# Fitting a minibinder to a DUF4919 protein

A helical arginine stands out in this site on a DUF4919 domain-containing protein from Bacteroidota: our starting minibinder uses both its charge and its backbone.

Target sequence: MKTLLLGCLLVLPVLAHAQRPQNPRLKHELDSLYVIDQLYREALVDPSKSRLRDSIAQARHFPPGRESQGLMNLMMQTDSSNATRVYALINRYGYPGKTLVGTPTNEAAFYVLQHSARIAQYLPLVERAAQQGELPFRLYAMMLDRHLMYTQQPQVYGTQGMTYTGGKSFIWPIKDPAHVNARRKKAGFDQTVEANAQRLGIEYQPLTLDQVKQLPGYQIPK

Starting binder: MIEIVTNQDDDGIYIYVKPSDDNFTPEEAVDAIMKFFKEIFKKAGPDYREKMLKSFVNQMSQFNSFLPSDDNEKKMLAFLAELKKE

Predicted structure:
């Protein structure tokens, strides 16, 4: 049983007075997409979720001894279906942000997009939504940095690290690294670039693009 | 030789296999990916390891959809069980 999702919705009303979403049906649909997405992933990777895994396998009639294979296939079908549905919802409503669906539901479409093949296509939409306060700016910042890394440009917020086969892990080059922690704070990150690197398992050393291109075995991700 | 590049962020780890002059099977690529992932996994902080596992499952599911193999799926699931013991 997954009990985590309802806790946020139970703390109404507070100082910020939780706003009613303009589109409760859209909110419900996105909450359902996110719950199902997390459910299958947790059933696969969390050893404490064995009862959940068994319940899904029974309900879906997975063959005995193939329960994990069945979950994997179901997760893949759900991921593809969720992405397609999020694309359709965005086409109809624009980014389903705080005004339409409230918090934290306003993050659901972002996480589906972040796992999709269409990151570059949706980056301008996510930027506008973040600038309007419709989702946390730090999420846009992470998507921007990933796009910049893939296009061989310095990142802005220091959110991306890289590792090569046989190479050391490093933080991708940062634009104006001396001031990155000020940009991070303004964007809503609660850790410095140094603390974040440690969390990722990376020893922080600021590098330039030229220094990265000189690393043994360096090649651009595609 | 199979060369791998990953990037890591708050959302997890993203894995790319570089083009190579050598021929290799999908099974060989999965073996290389799992070995490489384990090395990074050991260095990460405990809360980030959970995100790494979720992103690994997501990407290996997509990889298996491009190059389907029952053997790869079984190896990946056994690998996840080994990492969870840590």
């Amino acid at each position: 049983m997954k009990t985590l999702l309802l806790g946020c919705l139970l703390v109404l009303p507070v100082l910020a007075h939780a706003q009613r979403p303009q589109n409760p049906r859209l909110k419900h649909e996105l909450d359902s997409l996110y719950v199902i997405d997390q459910l299958y992933r947790e059933a696969l990777v969390d050893p404490s979720k064995s009862r959940l895994r068994d319940s899904i396998a029974q309900a879906r009639h997975f063959p005995p001894g193939r329960e994990s294979q069945g979950l994997m296939n179901l997760m893949m079908q759900t991921d593809s279906s969720n992405a397609t549905r999020v694309y359709a919802l965005i086409n109809r409503y624009g980014y389903p942000g705080k005004t339409l669906v409230g918090t934290p539901t306003n993050e659901a479409a972002f996480y589906v997009l972040q796992h999709s093949a269409r990151i570059a296509q949706y980056l301008p939409l996510v930027e506008r939504a973040a600038q309007q306060g419709e989702l946390p700016f730090r999420l846009y910042a992470m998507m921007l940095d990933r796009h910049l890394m893939y296009t061989q440009q310095p990142q802005v917020y220091g959110t991306q690290g890289m590792t090569y086969t046989g190479g050391k892990s490093f933080i991708w080059p940062i634009k104006d690294p001396a001031h990155v922690n000020a940009r991070r704070k303004k964007a809503g990150f609660d850790q410095t670039v140094e603390a974040n690197a440690q969390r990722l398992g990376i020893e922080y050393q600021p590098l330039t693009l030229d220094q990265v291109k000189q690393l043994p075995g360096y090649q651009i991700p595609k | 030789m199979i060369e791998i590049v990953t990037n890591q962020d708050d959302d997890g780890i993203y894995i790319y296999v570089k083009p190579s002059d050598d021929n290799f099977t999908p099974e060989e690529a999965v073996d290389a990916i799992m070995k490489f992932f384990k090395e990074i996994f050991k260095k990460a902080g405990p809360d980030y390891r959970e995100k790494m596992l979720k992103s690994f499952v997501n990407q290996m599911s997509q990889f298996n959809s491009f190059l389907p193999s029952d053997d790869n799926e079984k190896k990946m699931l056994a690998f996840l069980a080994e990492l969870k013991k840590e």

That arginine is Arg199. Nearby, the binder's first strand pairs with target residues Gly161 to Thr165, while its helices reach target Val45 and Met72. All structures and effects on binding here come from computation, not experiment. Each trial mutates the reference, the best binder so far.

## Trial 1: D11E and Y14G

Binder Asp11 rests on target Met142, and binder Tyr14 stacks against and hydrogen-bonds to target Arg146. Are these mutations worth making?

Prediction: Probably not; binding falls sharply. No reliable complex emerges. Glycine removes the ring and suits strands poorly, a plausible but unisolated cause.

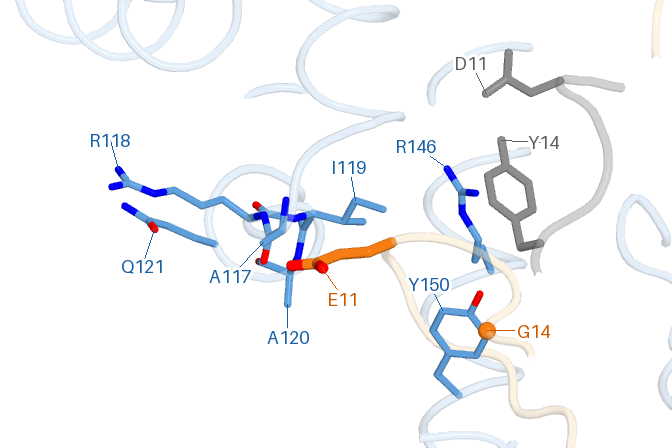
D11E and Y14G overlaid on the reference pose near target Arg146 and Tyr150, with old side chains gray, new ones orange and target residues blue. Only one of the repeated predictions is pictured each time, with dashes for its possible hydrogen bonds; the discussion ignores those that don't recur across predictions.

## Trial 2: D11S and K84I

Binder Asp11 touches target Met142; binder Lys84 lies against target Val45 and Pro47. Do these mutations help or harm binding?

Prediction: They harm it greatly. Without a dependable pose, contacts cannot explain why.

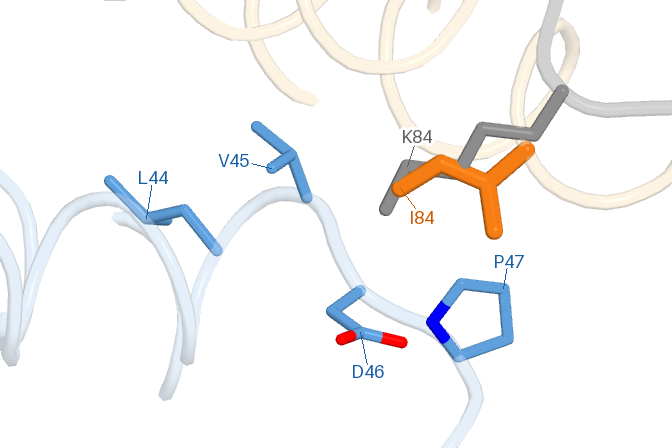
K84I beside target Val45 and Pro47.

## Trial 3: Q8R and L77F

Binder Gln8 pairs with target Gly161 through the backbone and hydrogen-bonds to target Thr163. Binder Leu77 meets target Ser68 and Gln69. Does binding drop?

Prediction: Yes, steeply. The binder's placement becomes uncertain; either larger side chain might crowd the interface.

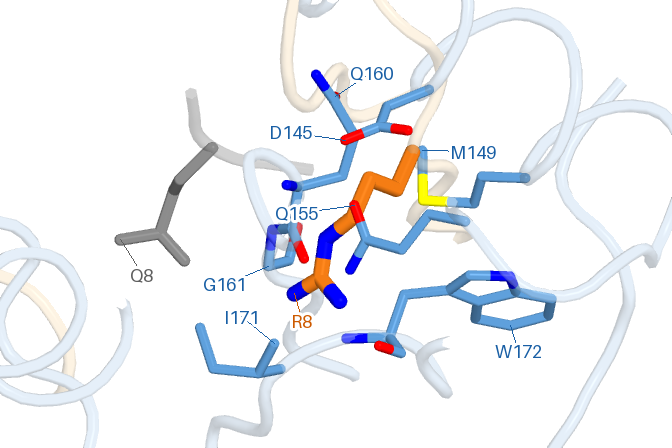
Q8R overlaid on the reference pose near target Gln160 and Gly161.

## Trial 4: T6Y and Q8N

Binder Thr6 and Gln8 make backbone hydrogen bonds with target Thr163 and Gly161, respectively. Do these mutations disrupt association?

Prediction: Yes, severely. No convincing arrangement is found. Tyrosine's bulk or asparagine's weak preference for strands could upset the pairing.

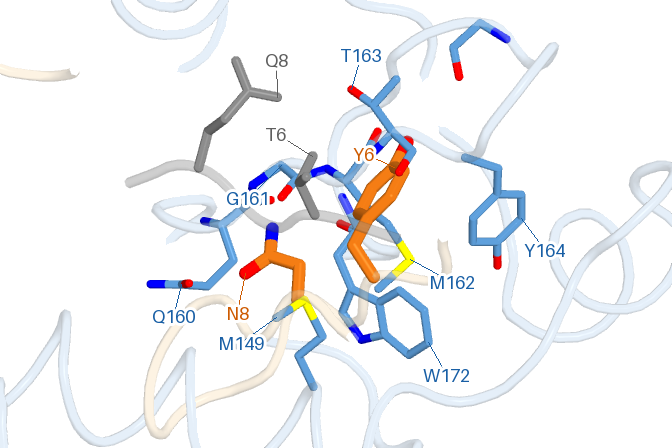
T6Y and Q8N overlaid on the reference pose along target Gly161 to Tyr164.

## Trial 5: Y14Q and A44I

Binder Tyr14 engages target Arg146, while binder Ala44 skims target Arg199 to Gly201. How do these mutations rate for binding?

Prediction: Harmful, most likely. Gln14 only grazes target Gln114 and Arg146, and Ile44 only brushes target Arg199. The binder shifts, losing backbone bonds to target Thr163 and Thr165, which may explain the decline.

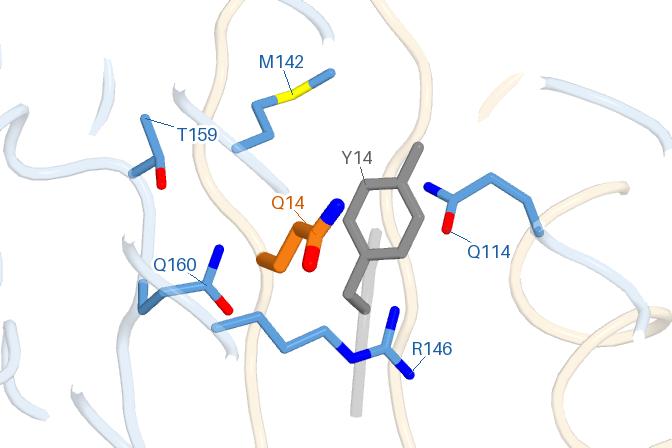
Y14Q near target Gln114 and Arg146, with the old binder overlaid on the new pose.

## Trial 6: Y48L and M76K

Binder Tyr48 leans on target Arg199 and Leu200; binder Met76 has no consistent target partner. Is this pair worthwhile?

Prediction: Probably not; binding weakens greatly. The pose is unresolved. Losing the ring might matter, as might a new charge unsettling the binder's fold.

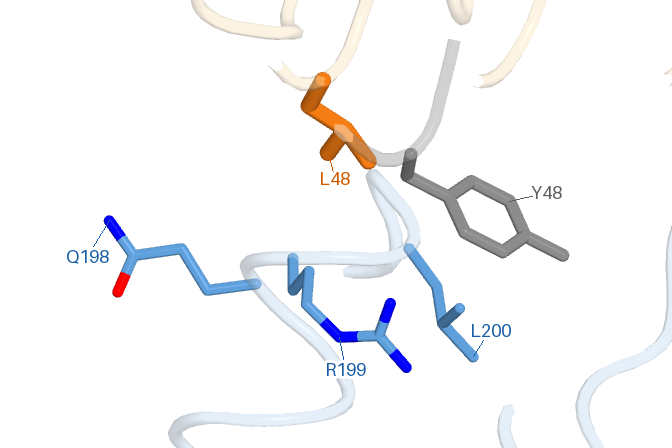
Y48L overlaid on the reference pose near target Arg199 and Leu200.

## Trial 7: T6V and D11E

Binder Thr6 pairs with target Thr163, and binder Asp11 touches target Met142. Put plainly, do these mutations help or harm?

Prediction: They help binding, and this becomes the reference. Val6 keeps the backbone pairing with a similarly shaped, strand-friendly side chain. The longer Glu11 reaches target Tyr111 as well as Met142, and binder Asp10 gains a hydrogen bond to target Asn196. Either mutation could contribute. D11E's presence here suggests that Y14G drove the first trial's loss.

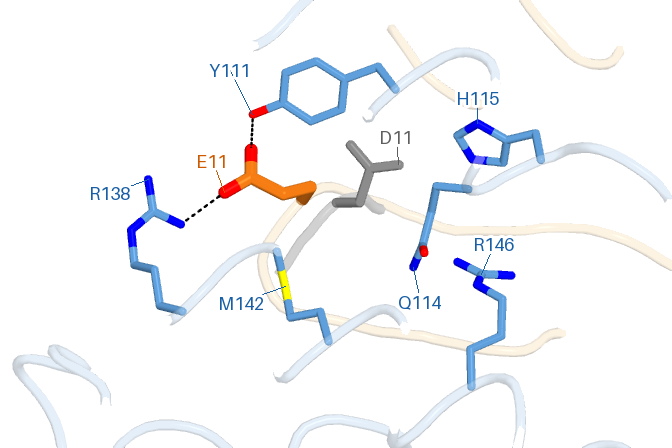
D11E beside target Tyr111 and Met142.

## Trial 8: D10Q and A44W

Binder Asp10 touches target Met142 and hydrogen-bonds to target Asn196 and Arg199. Binder Ala44 sits just off that arginine. Does this variant lose binding?

Prediction: Yes, a great deal. No trustworthy pose remains. Both enlargements of Ala44 accompany losses, suggesting limited room, though removing Asp10's charge could also matter.

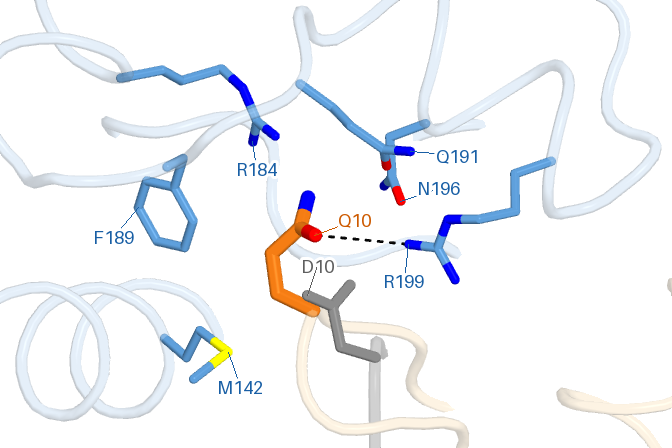
D10Q near target Met142, Asn196 and Arg199.

## Trial 9: N7F and Q8M

Binder Asn7 touches target Met149 and hydrogen-bonds to target Gln160 and Gly161. Binder Gln8 hydrogen-bonds to target Gly161, Thr163 and Leu200. Is association disrupted?

Prediction: No, it is promoted, and both mutations join the reference. Phe7 nestles among target Met149, Tyr150, Met162 and Pro221. Met8 keeps the backbone bond to target Gly161 and lies against Leu200. Covering these largely nonpolar surfaces apparently outweighs losing side-chain hydrogen bonds, including binder Tyr16's to target Tyr150.

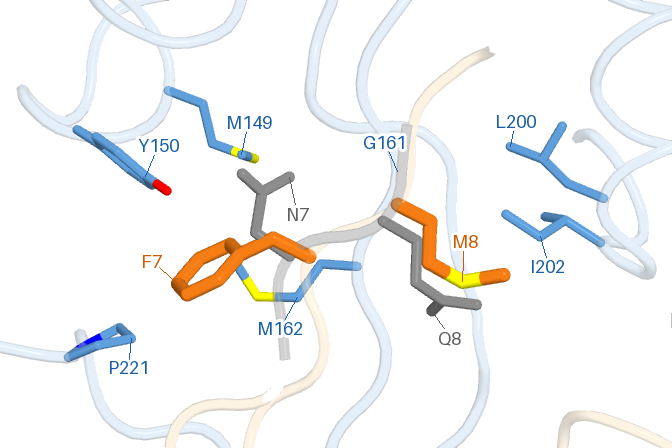
N7F and Q8M among target Met149, Tyr150, Met162, Leu200 and Pro221.

## Trial 10: K51F and S61A

Binder Lys51 sits near the likewise positive target Arg199, and binder Ser61 grazes target Met72 and Met76. How does this pair rate?

Prediction: Neutral for binding, most likely, so the reference stays. Ala61 settles against both methionines, while Phe51 hardly reaches the arginine. The removed repulsion may have been mild.

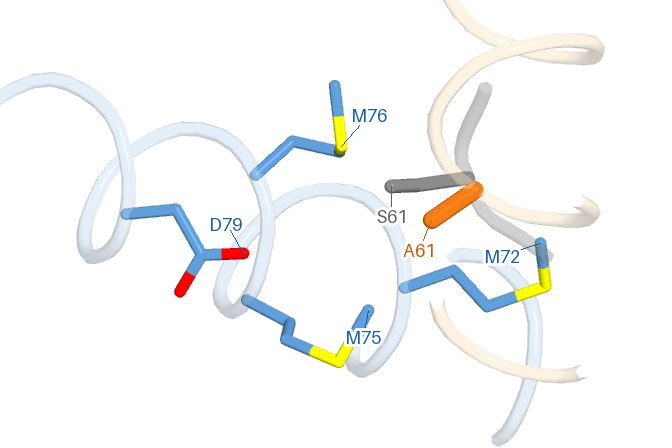
S61A beside target Met72 and Met76.

## Trial 11: F36A and Y48R

Binder Phe36 covers target Thr163 to Thr165, and binder Tyr48 contacts target Arg199 and Leu200. Is replacing them worth it?

Prediction: Probably not; binding falls a long way. The binder slips: Ala36 meets target Tyr218, Arg48 retains only target Leu200, and binder Ile4 loses its bonds to target Thr165. The rings may brace the strand pairing.

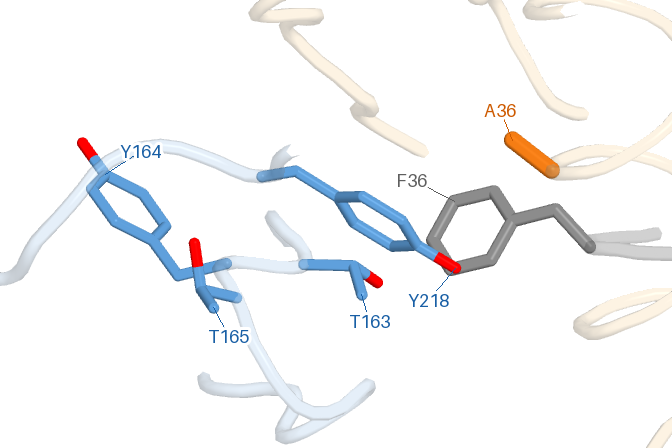
F36A near target Thr163 to Thr165 and Tyr218.

## Trial 12: M8L and F36H

Binder Met8 touches target Gly161 and Leu200, and binder Phe36 spans target Thr163 to Thr165. Do these mutations help or harm binding?

Prediction: Neither, really, and they are set aside. Leu8 preserves the backbone pairing, trading target Leu200 for Met162. His36 still covers target Thr163 and Tyr164, suggesting that another flat ring can serve.

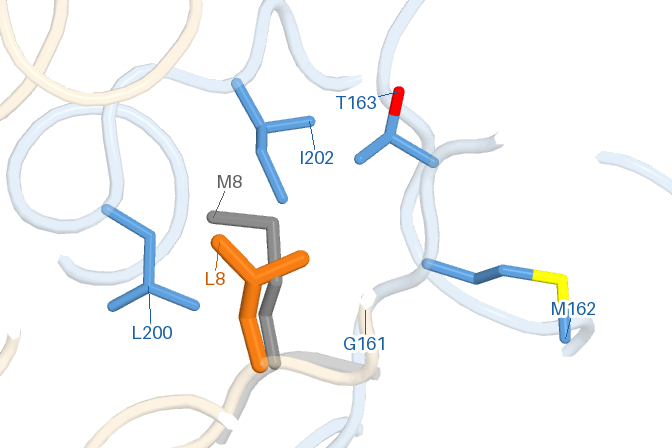
M8L near target Gly161, Met162 and Leu200.

## Trial 13: I2N and D70Q

Binder Ile2 lightly touches target Thr165, as binder Asp70 does target Gly65 and Arg66. Does binding decline?

Prediction: No, it holds steady, leaving the reference unchanged. Asn2 stays peripheral. Gln70 hydrogen-bonds to target Gly65's backbone, perhaps merely replacing a bond to water.

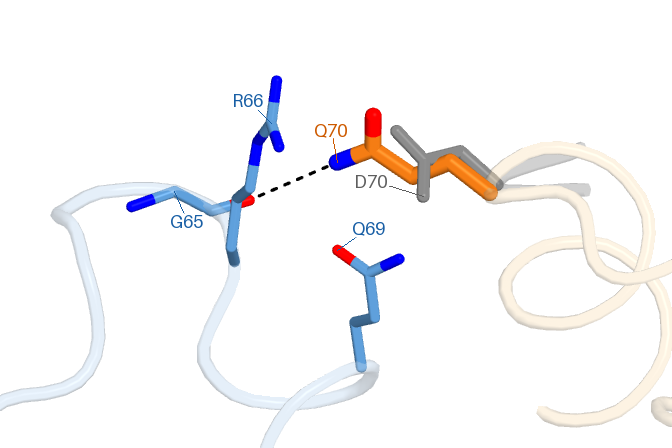
D70Q near target Gly65, Arg66 and Gln69.

## Trial 14: E11R and E73K

Binder Glu11 rests on target Tyr111 and Met142. Binder Glu73 lies against target Ser68, Gln69 and Met72, hydrogen-bonding to Gln69's backbone. Do these charge reversals disrupt association?

Prediction: Yes, severely. In a different pose, Arg11 forms a salt bridge with target Glu107 but approaches target Arg138, while Lys73 meets target Met72 and Asn73. Repulsion may contribute, and the new contacts apparently cannot replace the old arrangement.

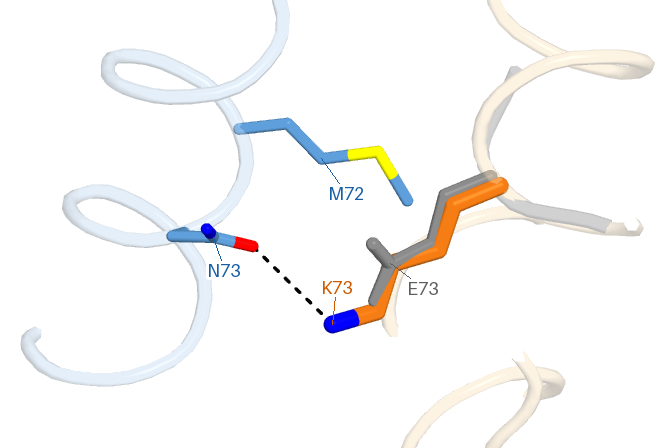
E73K near target Met72 and Asn73, with the old binder overlaid on the new pose.

## Trial 15: D70E and E73L

Binder Asp70 skirts target Gly65 and Arg66, while binder Glu73 contacts target Ser68, Gln69 and Met72. How do these mutations rate for binding?

Prediction: Beneficial, most likely, and both are kept. Glu70 lies along target Gly65 and Arg66 and hydrogen-bonds to the backbone of target Ser68 and Gln69. Acidic groups often suit a helix's start, which may offset nearby target Glu67. Leu73 keeps its predecessor's neighbours, offering target Met72 a nonpolar partner. Their separate contributions are unknown.

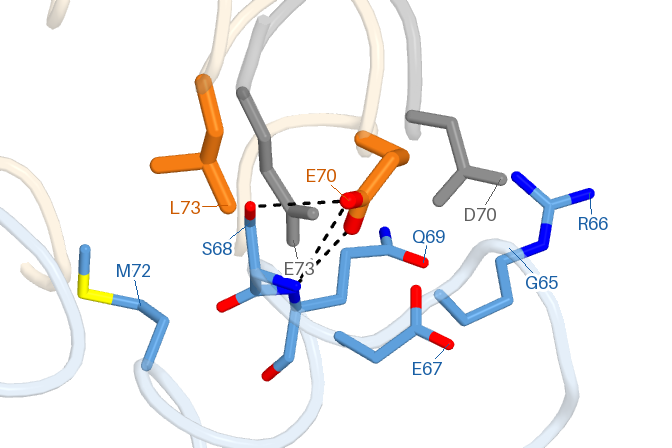
D70E and E73L beside target Gly65 to Gln69 and Met72.

## The resulting binder

The best design carries T6V, N7F, Q8M, D11E, D70E and E73L. It is predicted to bind far better than the start, with a confidently modelled interface.

Final binder: MIEIVVFMDDEGIYIYVKPSDDNFTPEEAVDAIMKFFKEIFKKAGPDYREKMLKSFVNQMSQFNSFLPSEDNLKKMLAFLAELKKE

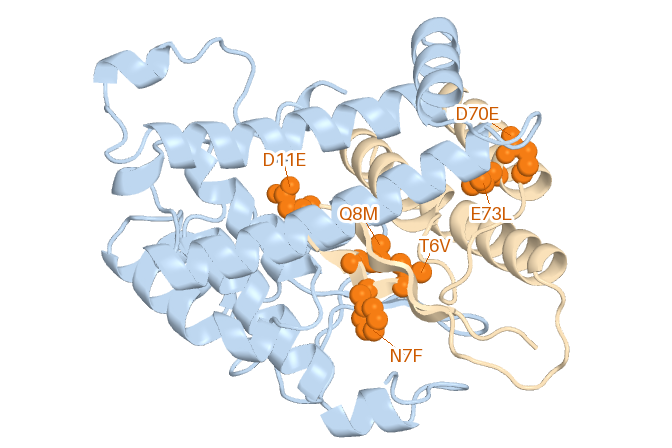
The final complex, with the target pale blue, the binder pale orange and mutated side chains as orange spheres.

## What this target wants

The predictions favor a binder strand whose positions 4, 6 and 8 pair with target Thr165, Thr163 and Gly161. Its preferred side chains are nonpolar: valine at 6, phenylalanine at 7 beside target Met149 and Tyr150, and methionine or leucine at 8. Rings at binder 36 and 48 appear to support it.

They also favor acids at binder 10 and 11, near target Asn196 and Tyr111, and glutamate at binder 70 with leucine at 73 against target Ser68 to Met72.

Because mutations came in pairs, the cautions are tentative: avoid bulk at binder 6 and 44, positive charge at 8, 11 and 73, and removing the rings at 14, 36 or 48.